# A nanobody against a DUF4177 domain from Roseobacteraceae

The surface this nanobody covered lies where a helix meets the strands of its target, a DUF4177 domain-containing protein from Roseobacteraceae. Methionine, leucine and tryptophan form a nonpolar patch there, bordered by glutamates, a lysine and an arginine. Every structure described here was modelled, and every effect on binding was judged by computation from the modelled interface, with nothing measured.

Target sequence: MKQFENEVMTFKNGSARDGVKMRDTLSELGLAGWEVVSVVPCDLGSRELMVFLKRELDEAAASQEDAA

Starting nanobody: QVQLVESGGGSVQAGGSLRLSCAASGYIDDDFSMGWFRQAPGKEREGVAALRLSDGSTYYADSVKGRFTVSLDNAKNTVYLQMNSLKPEDTALYYCAAMLWSSSGKISARNVIYWGQGTQVTVSA

A model of the two together, with the target as the first chain:
């Protein structure tokens, strides 16, 4: 049975620099297997974005601590 | 691209102290934790201590509670590990890590996004 880890992050959304930080962070998470599920504004002005992430977890990895 | 640079490793006698430093080059989101893993020869890499960047919450392995303290200097983007009352069993290669925080509170190598290259700590009897 497929299992998923879920996490939630927030990112600032007030400048072009914030956009670069968000892109760079999500890119690194993607290399680690995290998919973006959805993005929602935290407020009416959309000054912060809530990002929902998932990553597939197999049953063997769920019961072990892998080093490296 | 984020890089983590450790310093402060070395050799000490049992009962001594060392302070490890880890400077991050680049942006690490506040929802991450920064902390330390260690790997002794012939053993699995284990989580030692971590600090969540957003609220300063800390985690310590049972084997180091009361002896090690993790702390953060926001102005220098640097996390520290103060290691007191060192024992020969603490001998290991120590790695700085930045990891996505888990709601379970556990430190897992699976969640590490950025690794340092490691610094050796050797504690003589």
């Amino acid at each position: 049975m497929k299992q998923f880890e879920n996490e939630v992050m927030t990112f600032k959304n007030g400048s072009a620099r914030d956009g670069v930080k968000m892109r760079d962070t999500l890119s690194e998470l993607g290399l680690a297997g995290w998919e973006v599920v959805s993005v929602v504004p935290c407020d009416l002005g959309s000054r912060e974005l809530m990002v929902f992430l998932k990553r597939e977890l197999d049953e063997a990895a769920a019961s072990q601590e892998d080093a490296a | 691209q984020v890089q983590l640079v450790e310093s402060g490793g070395g050799s000490v006698q049992a009962g001594g102290s060392l302070r490890l430093s880890c400077a991050a080059s680049g942006y690490i989101d506040d929802d991450f934790s920064m902390g330390w893993f260690r790997q002794a020869p012939g053993k699995e890499r284990e989580g030692v201590a971590a600090l969540r960047l957003s609220d300063g919450s800390t985690y310590y392995a049972d084997s180091v509670k009361g002896r090690f303290t993790v702390s953060l200097d926001n102005a220098k983007n640097t996390v520290y590990l103060q290691m007191n009352s060192l024992k020969p069993e603490d001998t290991a290669l120590y790695y700085c890590a930045a990891m996505l925080w888990s709601s379970s509170g556990k430190i897992s190598a699976r969640n590490v996004i950025y690794w340092g290259q490691g610094t050796q700590v050797t504690v003589s009897a």

Residues are numbered sequentially along each chain, not by an antibody scheme. In the starting complex, the binder's CDR1 lay over target M9 and T10 on a strand and K21, T25 and L29 on the helix. CDR3 covered target E7, W34 and the helix around E28, and reached E5 and R55. Each mutant was made from, and compared with, the best design so far, called the parent sequence.

## 1. K106->R

Binder K106, in CDR3, had no lasting contact with the target. With arginine in its place, predicted binding was essentially unchanged. R106 found no steady partner either, so one positive side chain had replaced another outside the interface. The parent sequence was kept.

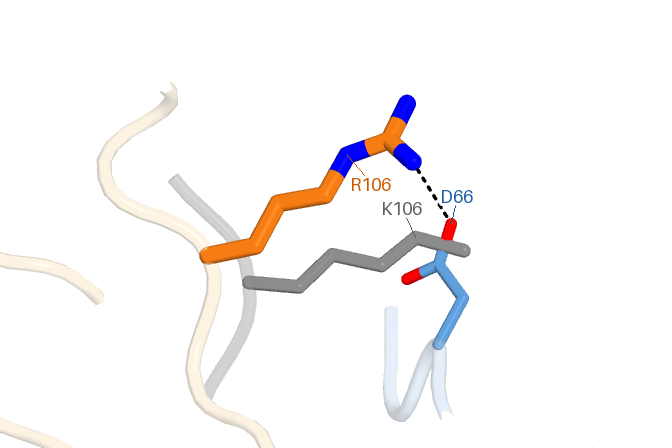
K106->R near target D66, with the old side chain in gray, the new one in orange and target residues in blue. These views use one predicted model apiece and draw its polar contacts as dashes; the description keeps to bonds found in a majority of the models.

## 2. S108->Y

Binder S108, also in CDR3, only grazed E65 in the target's C-terminal tail. The tyrosine mutant came out about level in the prediction and was not kept. Its ring rested against target D66, but a charged tail like this is probably mobile and may offer little to hold.

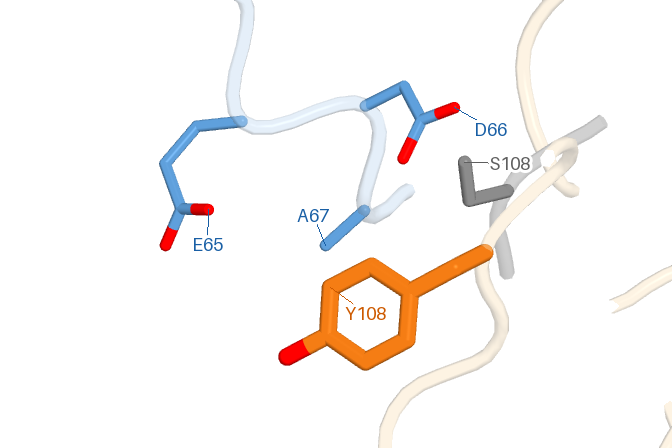
S108->Y with target E65, D66 and A67.

## 3. D29->Y

In CDR1, binder D29 sat against target M9. Tyrosine here was predicted to strengthen binding, and the mutant became the parent sequence. Y29 kept the M9 contact, extended to target F11, K21 and T25, and hydrogen-bonded to the backbone of M22. The gain could have come from this wider coverage, or from removing a negative charge that lay against a nonpolar side chain and next to the binder's own D30 and D31.

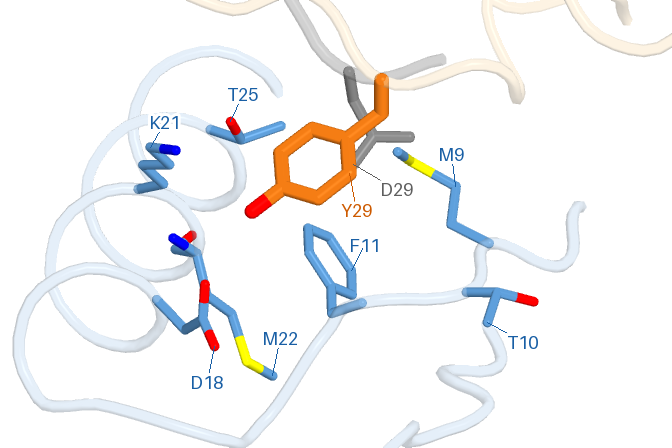
D29->Y with target M9, T10, F11, K21, M22 and T25.

## 4. Y29->N

The new binder tyrosine, which spanned from target M9 and F11 to the helix, was next replaced by asparagine. This mutant came out far ahead in the prediction and took over as the parent sequence.

N29 gave up target F11 and the helix, stayed against M9, and formed a hydrogen bond to the backbone of T10. Broad coverage was evidently not what the position needed most. Asparagine is nearly the shape of the original aspartate, but it is neutral and its amide can donate as well as accept hydrogen bonds, which probably suited the exposed backbone of the target's strand.

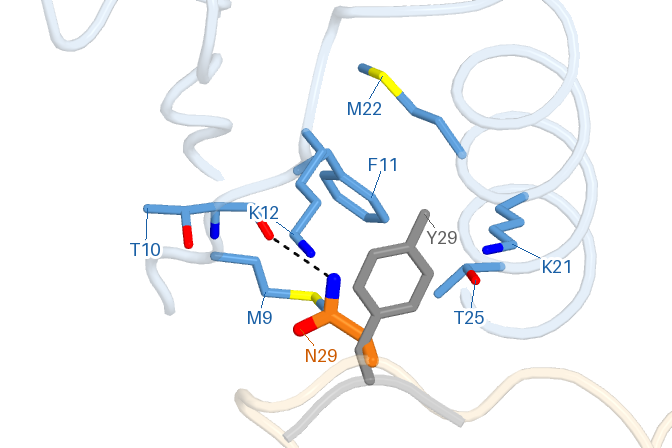
Y29->N with target M9, T10, F11, K21, M22 and T25.

## 5. L100->F

Binder L100, in CDR3, was nestled among target E7, M9, L29 and W34. The phenylalanine mutant was far inferior by the score and was discarded.

F100 retained only target L29 and W34, and the nanobody shifted. Binder Y27 left target K21, while N29 lost M9 and the T10 backbone and moved to K21 and T25. A new salt bridge from binder D30 to target K21 did not compensate. The larger, rigid ring probably could not fit the leucine's space without pulling CDR1 away from the strand.

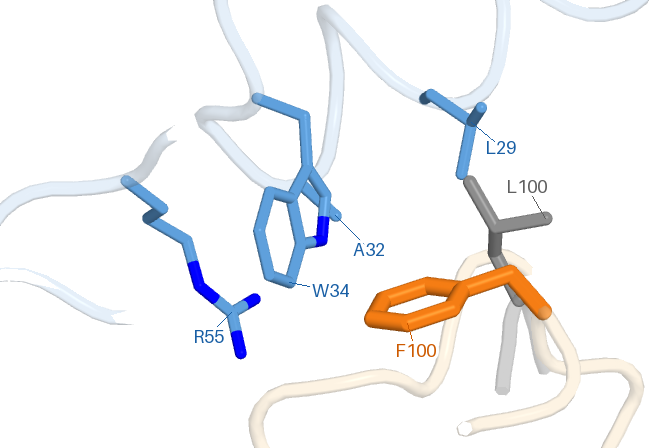
L100->F with target L29, A32, W34 and R55, the old binder laid onto the new pose.

## 6. L100->Q

Glutamine was then tried in place of the same binder leucine, amid target E7, M9, L29 and W34. Predicted binding was greatly reduced, and the parent sequence stood. The mutant could not be placed on the target with confidence, so no new contacts can be described. A polar amide would plausibly be costly to bury among these largely nonpolar neighbours.

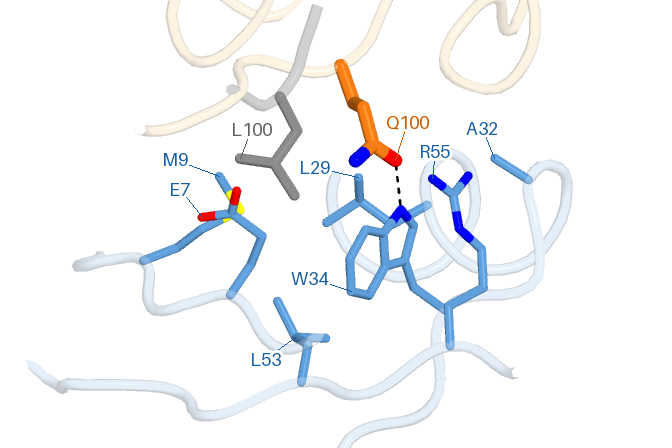
L100->Q with target E7, M9, L29, W34 and R55 among the residues drawn.

## 7. S102->L

Binder S102, in CDR3, lightly touched target E5 and E7. With leucine there, the design fell far behind in the prediction and was dropped.

L102 merely brushed target E7, and the pose moved. Binder Y27 lost target K21, and N29 exchanged M9 and T10 for a hydrogen bond to T25. Binder D30 and D31 both formed salt bridges with target K21. A bulky nonpolar group may have been unwelcome beside the glutamates, or may have reshaped CDR3; the slight local contacts do not settle which.

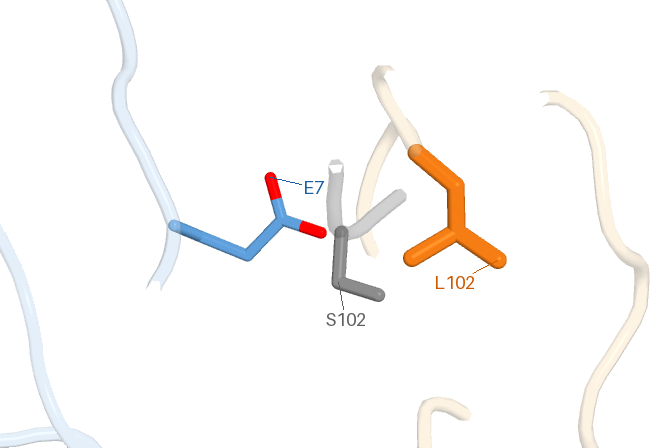
S102->L with target E7, the old binder laid onto the new pose.

## 8. Y27->R

Binder Y27, in CDR1, leaned against target K21. Arginine was predicted to weaken binding greatly, so the tyrosine stayed.

R27 made no steady contact and the nanobody slid again. Binder N29 left target M9 and T10 for T25, D31 moved from target M9 to F11, and D30 paired with target K21. An aromatic ring can lie along a lysine side chain, whereas a second positive charge would tend to be repelled, which may explain the displacement.

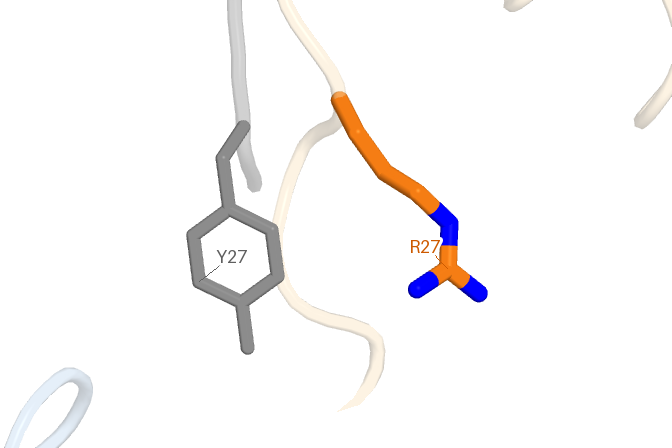
Y27->R, with the old binder laid onto the new pose and no target residue close enough to draw.

## 9. N29->P

Proline replaced binder N29, which touched target M9 and hydrogen-bonded to the T10 backbone. The mutant was inferior by the score and was not carried forward. P29 contacted target M9 and T25, but the hydrogen bond was gone and binder F32 lost its own contact with T25. Proline cannot donate a hydrogen bond and it constrains the loop, and either could have contributed.

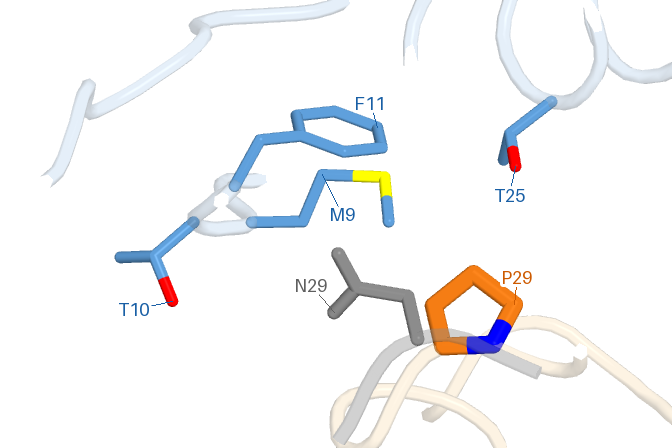
N29->P with target M9, T10, F11 and T25.

## 10. W101->L

Binder W101, in CDR3, made only glancing contact with target E7. Leucine improved predicted binding, and this mutant became the parent sequence. L101 touched E7 just as lightly, so the contacts do not explain the gain. An effect of the smaller side chain on the loop's conformation is possible, but that is conjecture.

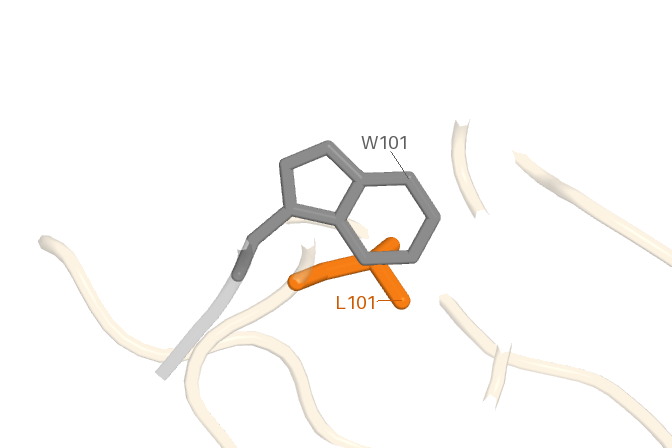
W101->L, with no target residue close enough to draw.

## 11. L100->F

In the new parent sequence, binder L100 rested against target E7 and W34, and phenylalanine was tried in this background. It came out far behind in the prediction, and leucine was retained.

F100 reached target E7, M9 and L29 but lost W34. The pose shifted much as in mutant 5: binder Y27 left target K21, N29 traded the strand for K21 and T25, and D30 formed a salt bridge with K21. Shrinking the neighbouring binder residue had apparently not made room for the ring.

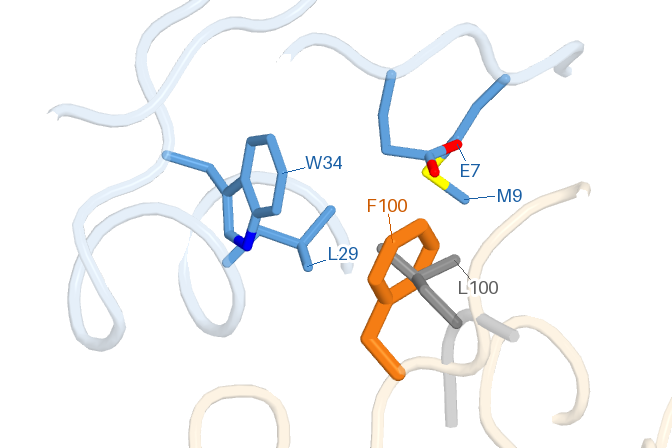
L100->F with target E7, M9, L29 and W34.

## 12. F32->S

Binder F32, in CDR1, bridged target M9 on the strand and T25 and L29 on the helix. Serine sharply reduced predicted binding and was rejected. S32 was left with a faint touch on M9 and did not reach the helix. Losing the ring probably uncovered a nonpolar patch that a small polar side chain could not fill.

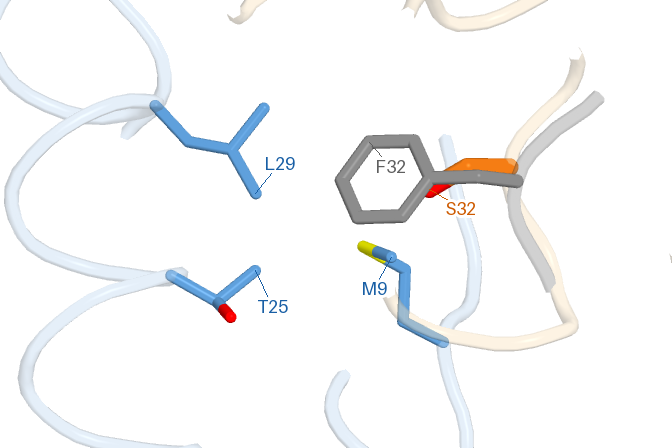
F32->S with target M9, T25 and L29.

## 13. S108->Y

Binder S108 had no steady target contact by this point, and was again changed to tyrosine. The mutant was neither superior nor inferior by the score to any clear degree, so the parent sequence remained.

Y108 lay against target Q64 and E65 and hydrogen-bonded to the Q64 backbone. Binder R110 also engaged the tail, through a hydrogen bond to Q64 and a salt bridge to E65. In doing so it stopped lying against target R55 and L57 and lost its bond to the E56 backbone. The gains and losses may simply have cancelled.

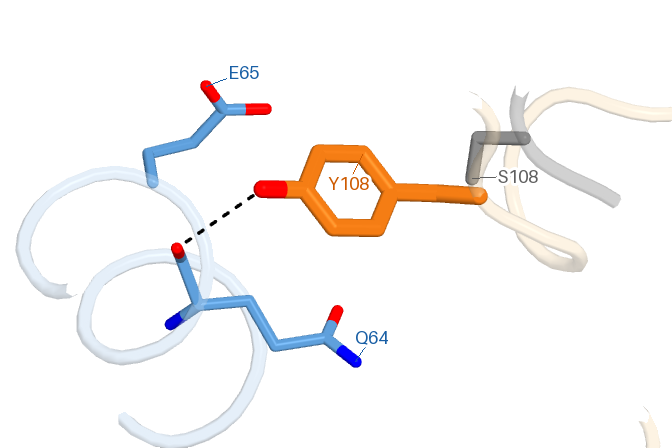
S108->Y with target Q64 and E65.

## 14. K106->R

Binder K106 still lacked a regular partner on the target when arginine was retried. Predicted binding hardly moved, and the mutation was not kept. R106 skimmed target E65 and A68, while binder L100 lost target E7 and binder R110 lost target L57. None of these peripheral changes appeared to matter much.

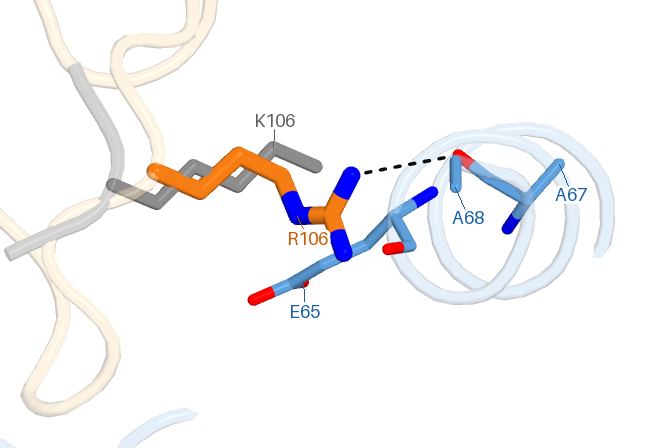
K106->R with target E65, A67 and A68.

## 15. A109->T

Binder A109, in CDR3, made no persistent contact with the target. The threonine mutant finished roughly even with the parent sequence in the prediction and did not replace it. T109 also stayed clear of the target, which probably explains the tolerance. Binder L100 again lost target E7 without evident cost.

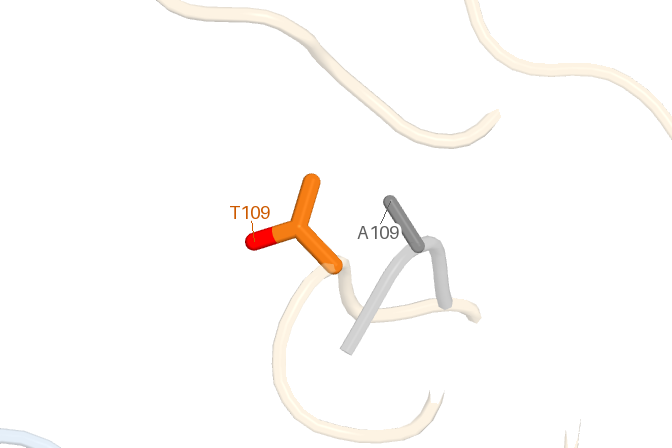
A109->T, with no target residue close enough to draw.

## 16. N29->S

Serine was substituted for binder N29, which still lay against target M9 and bonded to the T10 backbone. The change was predicted to weaken binding, and asparagine was kept. S29 only brushed M9 and T10, with no hydrogen bond, and the contacts of binder L100 with target E7 and binder R110 with target L57 also lapsed. Serine was neutral and polar, but probably too short to engage the strand as asparagine had.

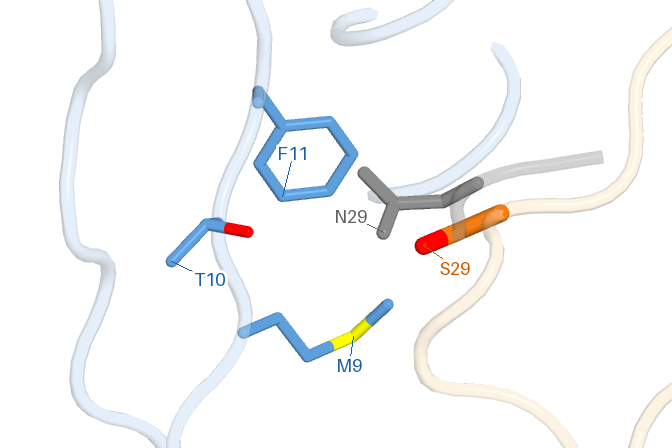
N29->S with target M9, T10 and F11.

## The final design and what the target wants

The best design was mutant 10, which carried D29->N, reached by way of tyrosine, and W101->L. It came out far ahead of the starting nanobody in the prediction, although its interface was modelled with only moderate confidence.

Final sequence: QVQLVESGGGSVQAGGSLRLSCAASGYINDDFSMGWFRQAPGKEREGVAALRLSDGSTYYADSVKGRFTVSLDNAKNTVYLQMNSLKPEDTALYYCAAMLLSSSGKISARNVIYWGQGTQVTVSA

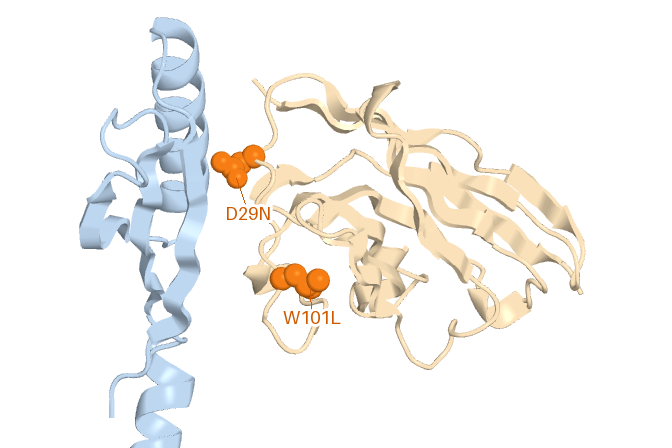
The final complex, with the target in pale blue, the binder in pale orange and the side chains that differ from the start as orange spheres.

The predictions favored a CDR1 held against the target's strand at M9 and T10. Binder position 29 did best with the neutral amide of asparagine, which bonded to the T10 backbone alongside binder D31. Binder F32 supplied a large nonpolar ring over target M9, T25 and L29, and binder Y27 an aromatic face for target K21.

In CDR3, the predictions favored a medium-sized aliphatic side chain at position 100, beside target W34, along with leucine over tryptophan at 101 and serine over leucine at 102. Binder R110 formed a salt bridge with target E5 despite the like charge of R55 nearby, binder N111 hydrogen-bonded to target R55, and binder I113 and Y114 covered the helix around E28. Those positions were never mutated, so their importance was not tested.

The changes to avoid, by these predictions, were phenylalanine or glutamine at binder position 100, a positive charge at 27, a small polar residue at 32 and nonpolar bulk at 102. New salt bridges to target K21 never made up for a pose that pulled binder N29 off the strand, and contacts with the target's tail brought no predicted gain.